Researcher: The target is a DUF4174 domain-containing protein from Lentimicrobium, possibly just one domain of it. The site is a helical surface with neighbouring loops, including the C-terminal tail.

Target sequence: MKALVFVFLIIFYSGMNGIAQNRIQGWNTEKITSIQVELTSPDSETEIYIFNTKQDIDTIISFLKNIDFRELNGNSIDAEVQKNNWKCKIVFQGQRDQVYLYKKSGCVGKTSFLIDDNVIENFRIMVEELLSKAQ

Starting nanobody, numbered sequentially along the chain: QVQLQESGGGLVQAGGSLRLSCAASGTTSSIRSAGWYRQAPGKEREFVATIFATGFAFYADSVKGRFTISRDNAKNTVYLQMNSLKPEDTAVYYCAVILEDDRRPRYWGQGTQVTVSS

Predicted structure:
């Protein structure tokens, strides 16, 4: 929760022309040996999941690499929208930067971005899929 | 009685293309999420691509830029367009689907063989 307020106001944009990649795409993913996912509901209940198989780690990283992180462009993020929605904190063993996902924004390390409204919902669905075993 | 029918596999030369299809039958539910996985002999099954009802899709690094997942909601069908195929793409490809009205079960197809020759 405390990190949420801190990160909302960072406004930086890397150059676009042809290489507008999110920073996660440059990570050395082979060094990541586990991922901890903290999901906090709108009712402030937090559940923590740990993923430590190569398949699960690769799936989560692939999701994160495909997020369209956009510059804030001086926009502020409505704290009231964040307050009553799902929040996600993602911590990696083997990578120092953490990832945060909110309804309309996200953070990679210390840098904040706008993201599509559906990203956190789709992330939650992916986590549910990874937790279920079929076959 | 939900069934997944996979098609479109086969033998293709390196650099070629294939389009896989996965149709869900035996249900009136829409696809909540669908994905493709693959398994080469002696290897673990690996993630290839996923698409959600919203249209958001994501891919394994090894196929990004070459493969495209898509869906046709009216037909309850998911597609994988595979371009610029390489011998290392040789595997059995499995469709996996979660339906909107099911709590948790992920349905799996029986697999379709893709063989890429040099």
């Amino acid at each position: 929760m405390k990190a949420l307020v801190f990160v909302f106001l960072i406004i930086f944009y890397s150059g676009m022309n042809g290489i507008a990649q999110n920073r996660i795409q440059g990570w050395n993913t082979e060094k990541i040996t586990s991922i901890q996912v903290e999901l906090t509901s709108p009712d402030s209940e937090t559940e923590i999941y740990i993923f430590n198989t190569k398949q699960d780690i690769d799936t989560i990283i692939s999701f994160l690499k495909n997020i369209d992180f956009r510059e804030l462009n001086g926009n502020s993020i409505d704290a009231e929208v964040q307050k009553n929605n799902w929040k996600c904190k993602i911590v990696f063993q083997g990578q120092r930067d953490q990832v945060y996902l909110y309804k309309k924004s996200g953070c990679v390390g210390k840098t904040s971005f706008l993201i599509d409204d559906n990203v956190i919902e789709n992330f939650r669905i992916m986590v549910e899929e990874l937790l279920s075993k079929a076959q | 009685q939900v069934q997944l029918q996979e098609s479109g596999g086969g033998l293709v030369q390196a650099g070629g293309s294939l389009r896989l299809s996965c149709a869900a039958s035996g249900t009136t539910s829409s696809i909540r999420s669908a994905g493709w996985y693959r398994q080469a002999p002696g290897k673990e099954r690996e993630f290839v691509a996923t698409i959600f009802a919203t249209g958001f899709a994501f891919y394994a690094d090894s196929v990004k830029g070459r493969f495209t997942i898509s869906r046709d909601n009216a037909k309850n069908t998911v597609y994988l367009q595979m371009n610029s195929l390489k011998p290392e793409d040789t595997a059995v490809y499995y469709c996996a689907v979660i339906l909107e009205d099911d709590r948790r079960p992920r349905y799996w197809g029986q697999g379709t063989q893709v063989t890429v020759s040099s």

Modeller: All the structures and binding outcomes here are computed, not measured. Each candidate is compared with the template, the best design so far. The starting nanobody has no reliable pose, so its contacts are unknown.

Researcher: Is F58S+R104Y, in the binder's CDR2 and CDR3, predicted to bind worse?

Modeller: Yes, worse. It trades an aromatic ring for a small hydroxyl and a positive charge for a ring, and the pose remains uncertain.

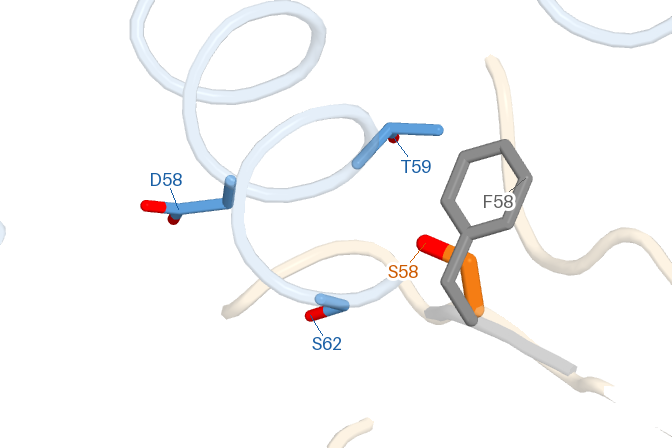
F58S near target D58, T59 and S62, with old side chains gray, new ones orange and target residues blue. Here and below, any dashes link polar atoms that lie close in one sampled model; some don't hold up in repeat predictions, and the text doesn't count them.

Researcher: What's the verdict on F56L+I98L, in CDR2 and CDR3?

Modeller: Unfavourable, with weaker predicted binding. Both positions stay hydrophobic, but there is no dependable pose to explain the loss.

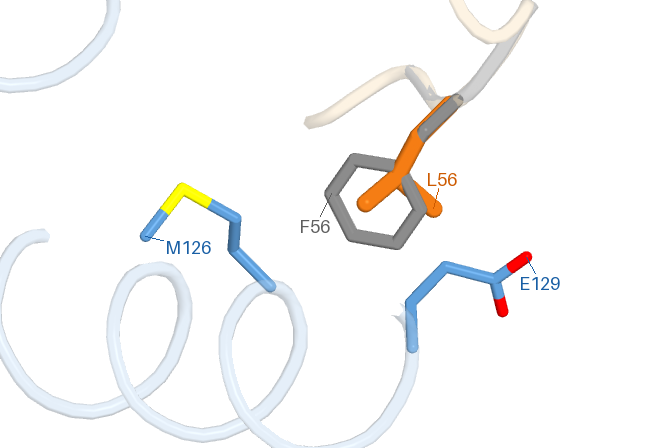
F56L near target M126 and E129.

Researcher: Does binding rise after F52Y+F56L, both in CDR2?

Modeller: No, it is predicted to fall. Adding a hydroxyl to one ring and swapping the other for leucine leaves the placement unresolved.

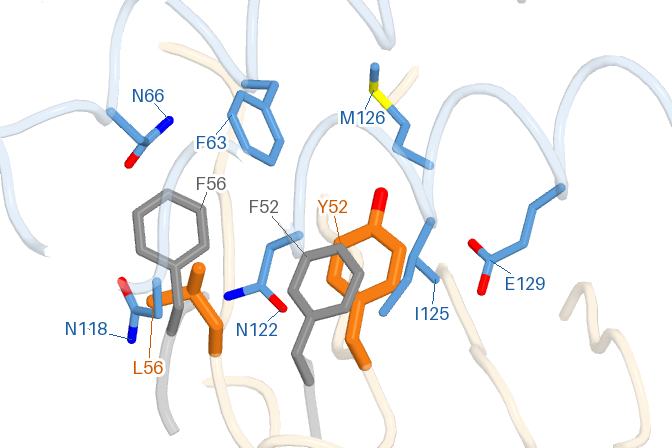
F52Y+F56L among target F63, N122, I125 and M126.

Researcher: Is F52I+F58A, removing two CDR2 rings, worse than the template?

Modeller: Yes, predicted binding is worse. Smaller side chains offer less packing surface, though no trustworthy pose supports that explanation.

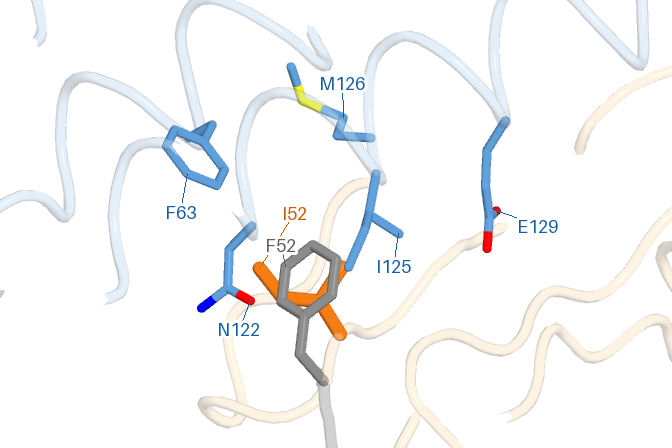
F52I near target F63, N122, I125 and M126.

Researcher: Is R32K+F58L, in CDR1 and CDR2, predicted to be an improvement?

Modeller: No, a step backward. It preserves charge and hydrophobicity respectively, yet still finds no clear pose.

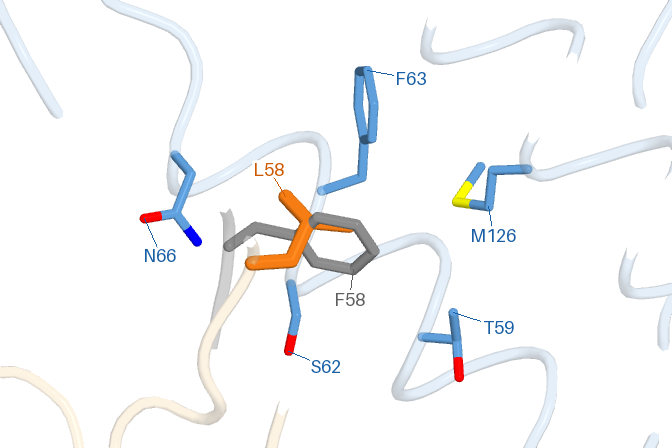
F58L near target T59, S62, F63 and M126.

Researcher: Is F52E+T54H, adding an acid and an imidazole to CDR2, expected to bind worse?

Modeller: Yes, worse, again without reliable contacts to say why. The starting design remains the template.

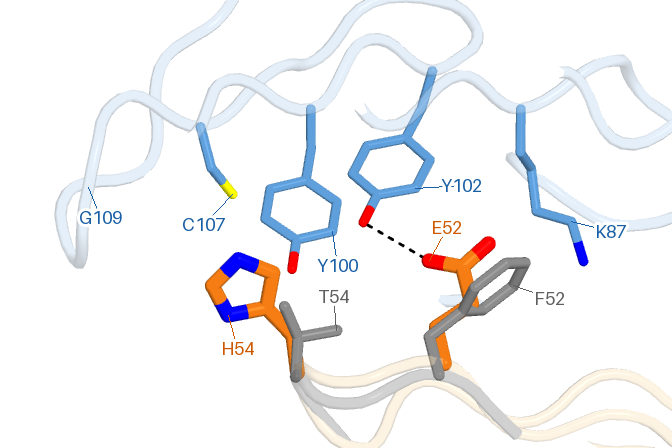
F52E+T54H near target K87, Y100 and Y102.

Researcher: What's the verdict on T54S+Y59Q, both in CDR2?

Modeller: Favourable: predicted binding improves, and this becomes the template, with a credible pose. Binder S54 rests against target N118 and hydrogen-bonds to N122, while binder Q59 only grazes target S62 and N66. Serine may fit that polar spot more easily without threonine's methyl, but the two effects can't be separated.

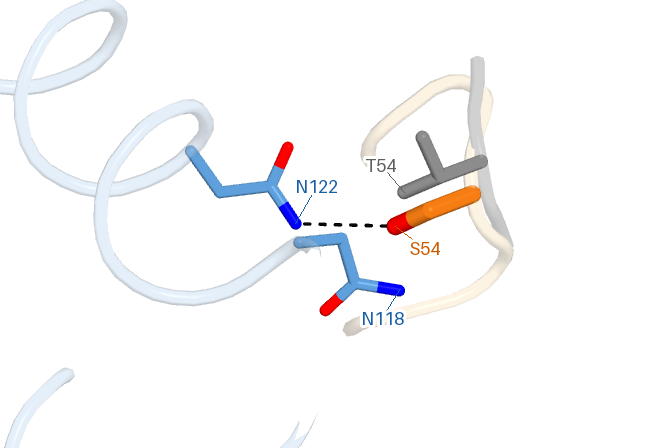
T54S beside target N118 and N122.

Researcher: Binder F58 lies against target T59, S62, F63, N66 and M126, and binder R104 forms a salt bridge with target E128. Does binding rise after F58T+R104K?

Modeller: No, it is predicted to fall sharply, and the pose becomes unreliable. Threonine probably can't cover the ring's broad patch, and lysine may not reproduce arginine's geometry.

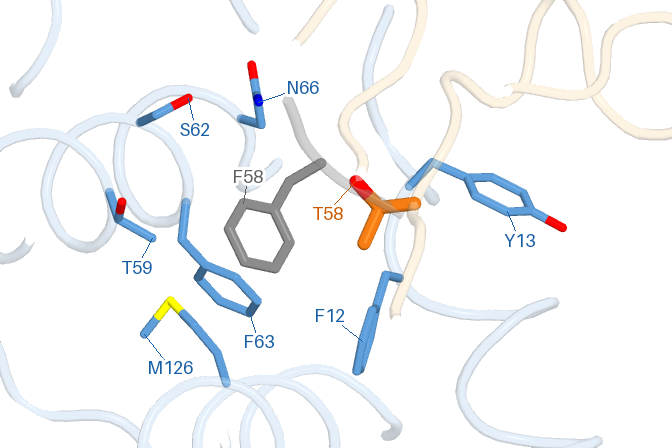
F58T near target T59, S62, F63 and M126.

Researcher: Q59Y+R104G changes the binder glutamine grazing target S62 and N66, and the arginine paired with target E128. Is it worse than the template?

Modeller: Yes, worse in the prediction, with no settled pose. Glycine can't form the salt bridge and may loosen CDR3, though tyrosine's share is unknown.

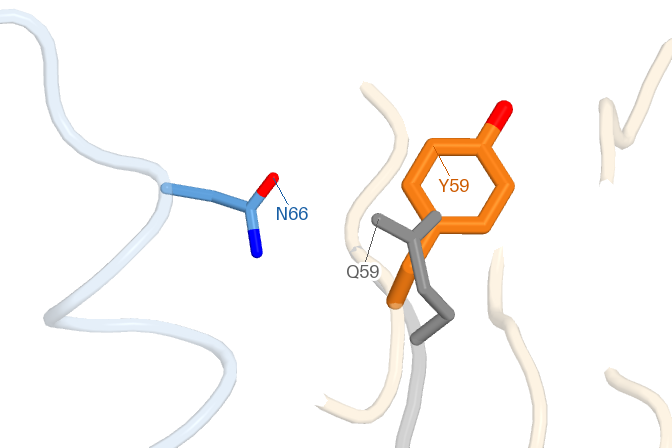
Q59Y beside target N66.

Researcher: Binder S33, in CDR1, hydrogen-bonds to target E129, and binder F52 contacts target F63, N122 and I125. Is S33Y+F52Q predicted to be an improvement?

Modeller: No, a large step backward, leaving the placement uncertain. Tyrosine may crowd the interface, and polar glutamine seems a poor match for a largely hydrophobic patch.

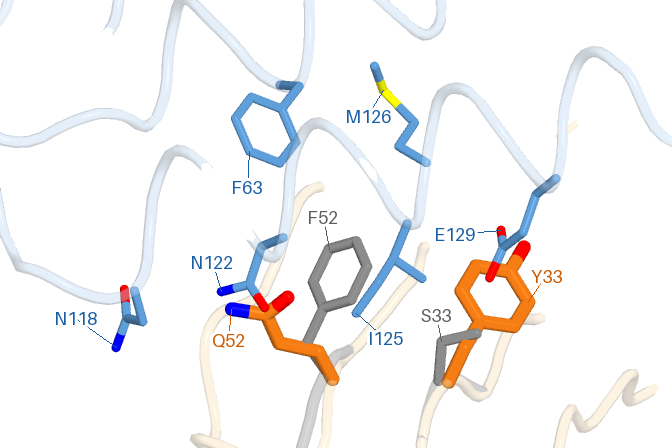
S33Y+F52Q overlaid on the template's pose, near target F63, I125 and E129.

Researcher: S33G+F58T changes that same serine at target E129 and the ring over target F63 and M126. Is it expected to bind worse?

Modeller: Yes, much worse, with no dependable pose. Both candidates containing F58T fall steeply, which points to the lost ring, although neither isolates it.

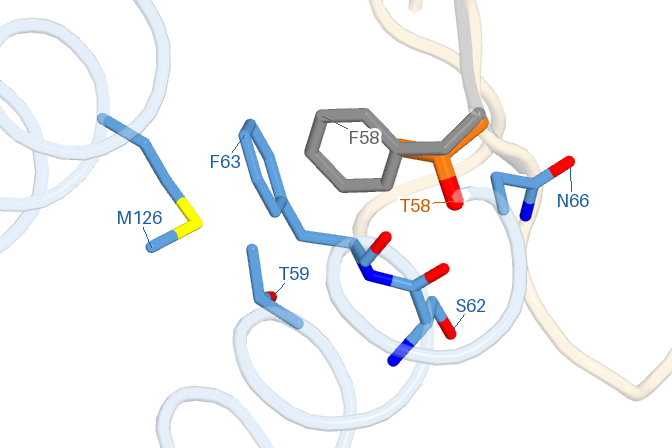
F58T overlaid on the template's pose, near target S62, F63 and M126.

Researcher: Binder R32 leans on target I125 and, like binder R104, forms a salt bridge with target E128. What's the verdict on R32Y+R104G?

Modeller: Unfavourable, with weaker predicted binding and an uncertain pose. Neither new residue is positive, so the target's glutamate presumably loses its charge partners.

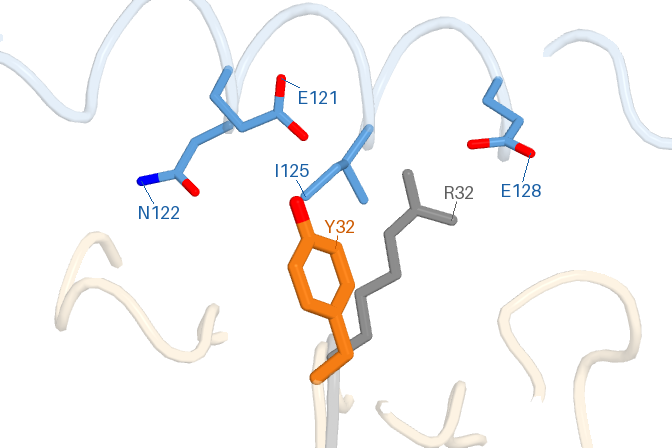
R32Y overlaid on the template's pose, near target I125 and E128.

Researcher: In CDR3, binder P105 has no lasting target contact, and binder R106 rests on target E129. Does binding rise after P105N+R106K?

Modeller: Yes, predicted binding rises greatly, making this the template. Binder N105 packs against target Q135 and hydrogen-bonds to it. Binder K106 keeps the E129 contact, hydrogen-bonds to that residue's backbone, and pairs its own backbone with those of target K133 and Q135. Proline restricts the chain and lacks an amide hydrogen, so removing it may let CDR3 align with the tail, although lysine could contribute too.

Elsewhere, binder Y37, F52 and R103 gain contacts with target Q55, M126 and E128, respectively. Binder S33 loses its bond to target E129, while binder S54 and F56 leave target N118 and N66.

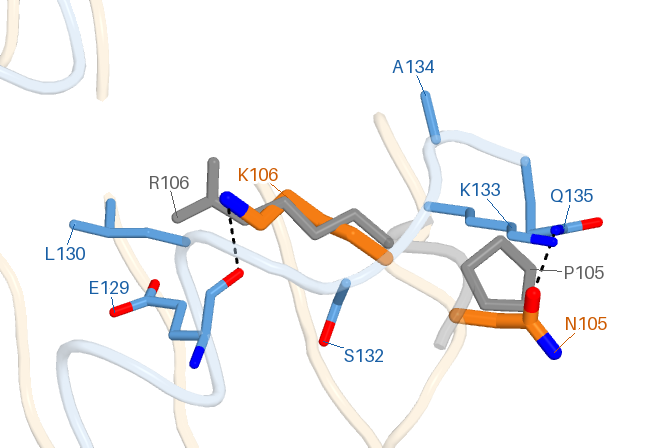
P105N+R106K beside target E129, K133 and Q135.

Researcher: Binder R32 still pairs with target E128, and binder F56 sits against target F63 and N122. Is R32S+F56K worse than the template?

Modeller: Yes, far worse in the prediction, and the pose is no longer reliable. Serine can't keep the salt bridge, and lysine brings a charge where a ring packed. Either could be costly.

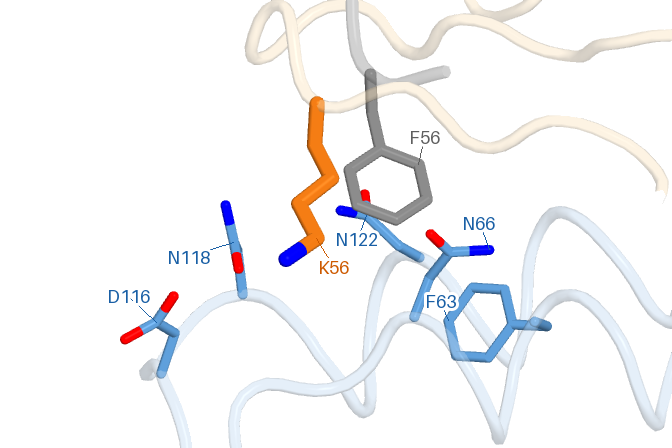
F56K near target F63, N66 and N122.

Researcher: Binder F52 now touches target N122, I125 and M126, while binder F58 covers its patch around target F63. Is F52W+F58L predicted to be an improvement?

Modeller: No, a big step backward, without a clear pose. Both remain hydrophobic, so shape probably matters: tryptophan may be too bulky, and leucine lacks a flat face.

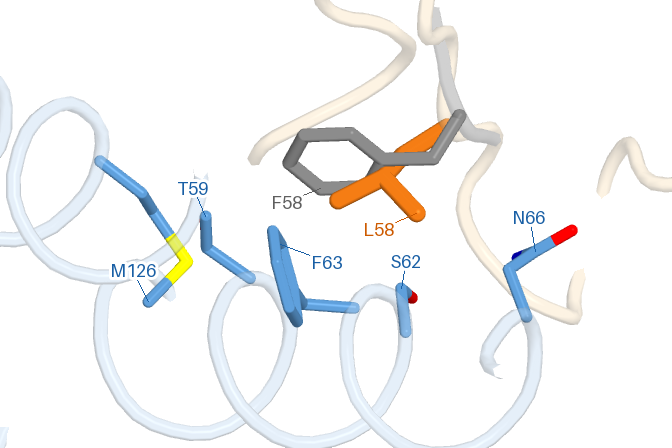
F58L near target T59, S62, F63 and M126.

Researcher: Binder R103 touches target E128 and has a backbone hydrogen bond to target S132, and binder N105 holds target Q135. Is R103G+N105Q expected to bind worse?

Modeller: Yes, worse. Neither new residue keeps a steady contact. Binder R104 loses its backbone bond to target K133, and framework Y37 and F47 leave target Q55 and S62. Gains don't make up for this: binder E44 hydrogen-bonds to target Q55, binder F56 touches target N66, and binder K106 forms a salt bridge with target E129. Glycine's flexibility or glutamine's extra length may disturb the pairing with the tail.

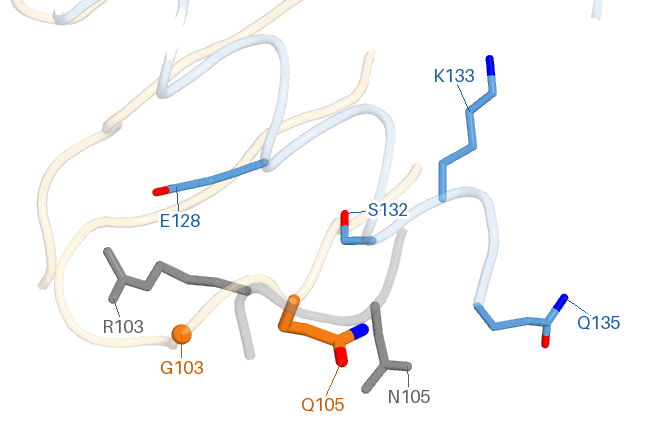
R103G+N105Q near target E128, S132, K133 and Q135.

Researcher: Binder Q59 still skims target S62 and N66, and binder I98 presses on target E129. What's the verdict on Q59Y+I98T?

Modeller: Favourable: predicted binding improves, so this becomes the template. The restored binder Y59 just brushes target S62, and binder T98 lightly touches target E129 and S132. Binder A57 gains a backbone hydrogen bond to target N66. Smaller, polar threonine may suit the acidic neighbour, but such faint contacts explain little. The result also suggests that R104G drives the loss in Q59Y+R104G, though the templates differ.

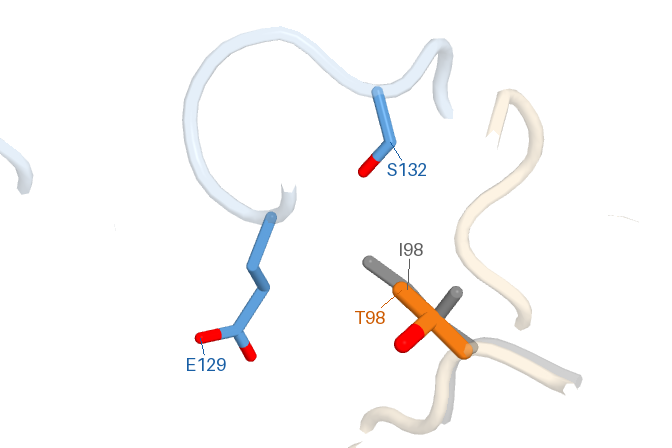
I98T beside target E129 and S132.

Researcher: Binder A53, in CDR2, has no steady contact, and binder R104 pairs backbone to backbone with target K133. Does binding rise after A53S+R104D?

Modeller: No, predicted binding stays about flat, and the template stands. Binder S53 makes no lasting contact, and binder D104 keeps the backbone bond. Reversing the charge is probably tolerated because this position now binds through its main chain, without the earlier salt bridge.

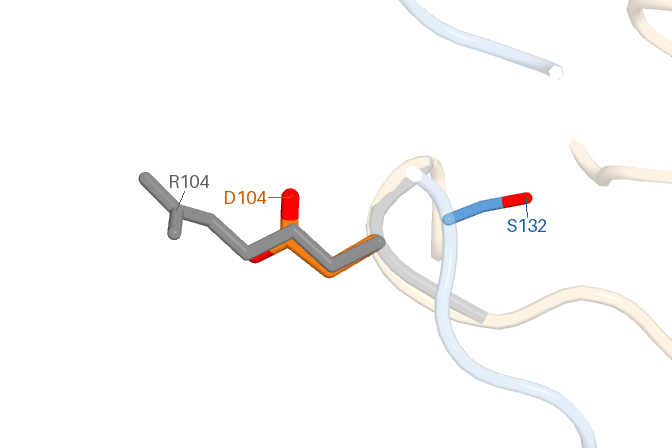
R104D beside target S132.

Researcher: Which design is best overall?

Modeller: The one carrying T54S+I98T+P105N+R106K, with Y59 restored. It has a confidently modelled interface and far better predicted binding than the start.

Final sequence: QVQLQESGGGLVQAGGSLRLSCAASGTTSSIRSAGWYRQAPGKEREFVATIFASGFAFYADSVKGRFTISRDNAKNTVYLQMNSLKPEDTAVYYCAVTLEDDRRNKYWGQGTQVTVSS

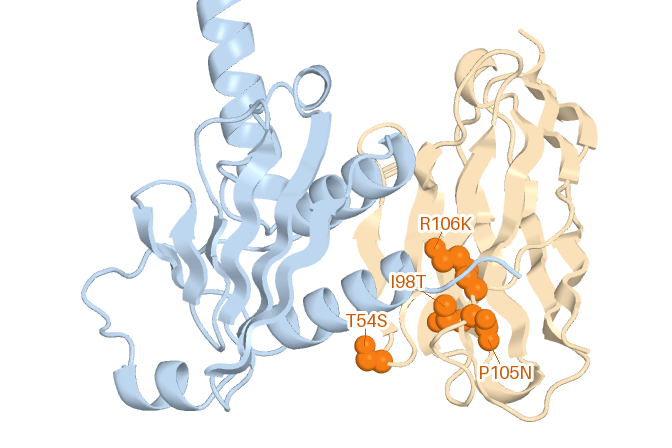
The final complex, with the target pale blue, the binder pale orange and side chains that differ from the start as orange spheres.

Researcher: What does this target want from a binder?

Modeller: The predictions favour phenylalanines at binder positions 52, 56 and 58, covering the helical surface around target F63, I125 and M126, and arginine at 32 paired with target E128. In the framework, Y37, E44 and F47 rest on the helix running through target K54 to S62, and D61 forms a salt bridge with target K65.

They also favour a CDR3 that follows the target's tail, with R103 against target E128, backbone hydrogen bonds from binder 104 and K106, and the short amide of N105 at target Q135. Binder Y107 and W108 pack against target Q135 and A134. Small polar residues appear to suit binder 54 and 98, while 53 and 104 seem tolerant in this pose.

They disfavour shrinking, enlarging or charging the CDR2 phenylalanines, replacing R32, putting glycine at 103 or 104, and probably keeping proline at 105. Since every replacement comes paired with another, these preferences for individual positions remain inferences.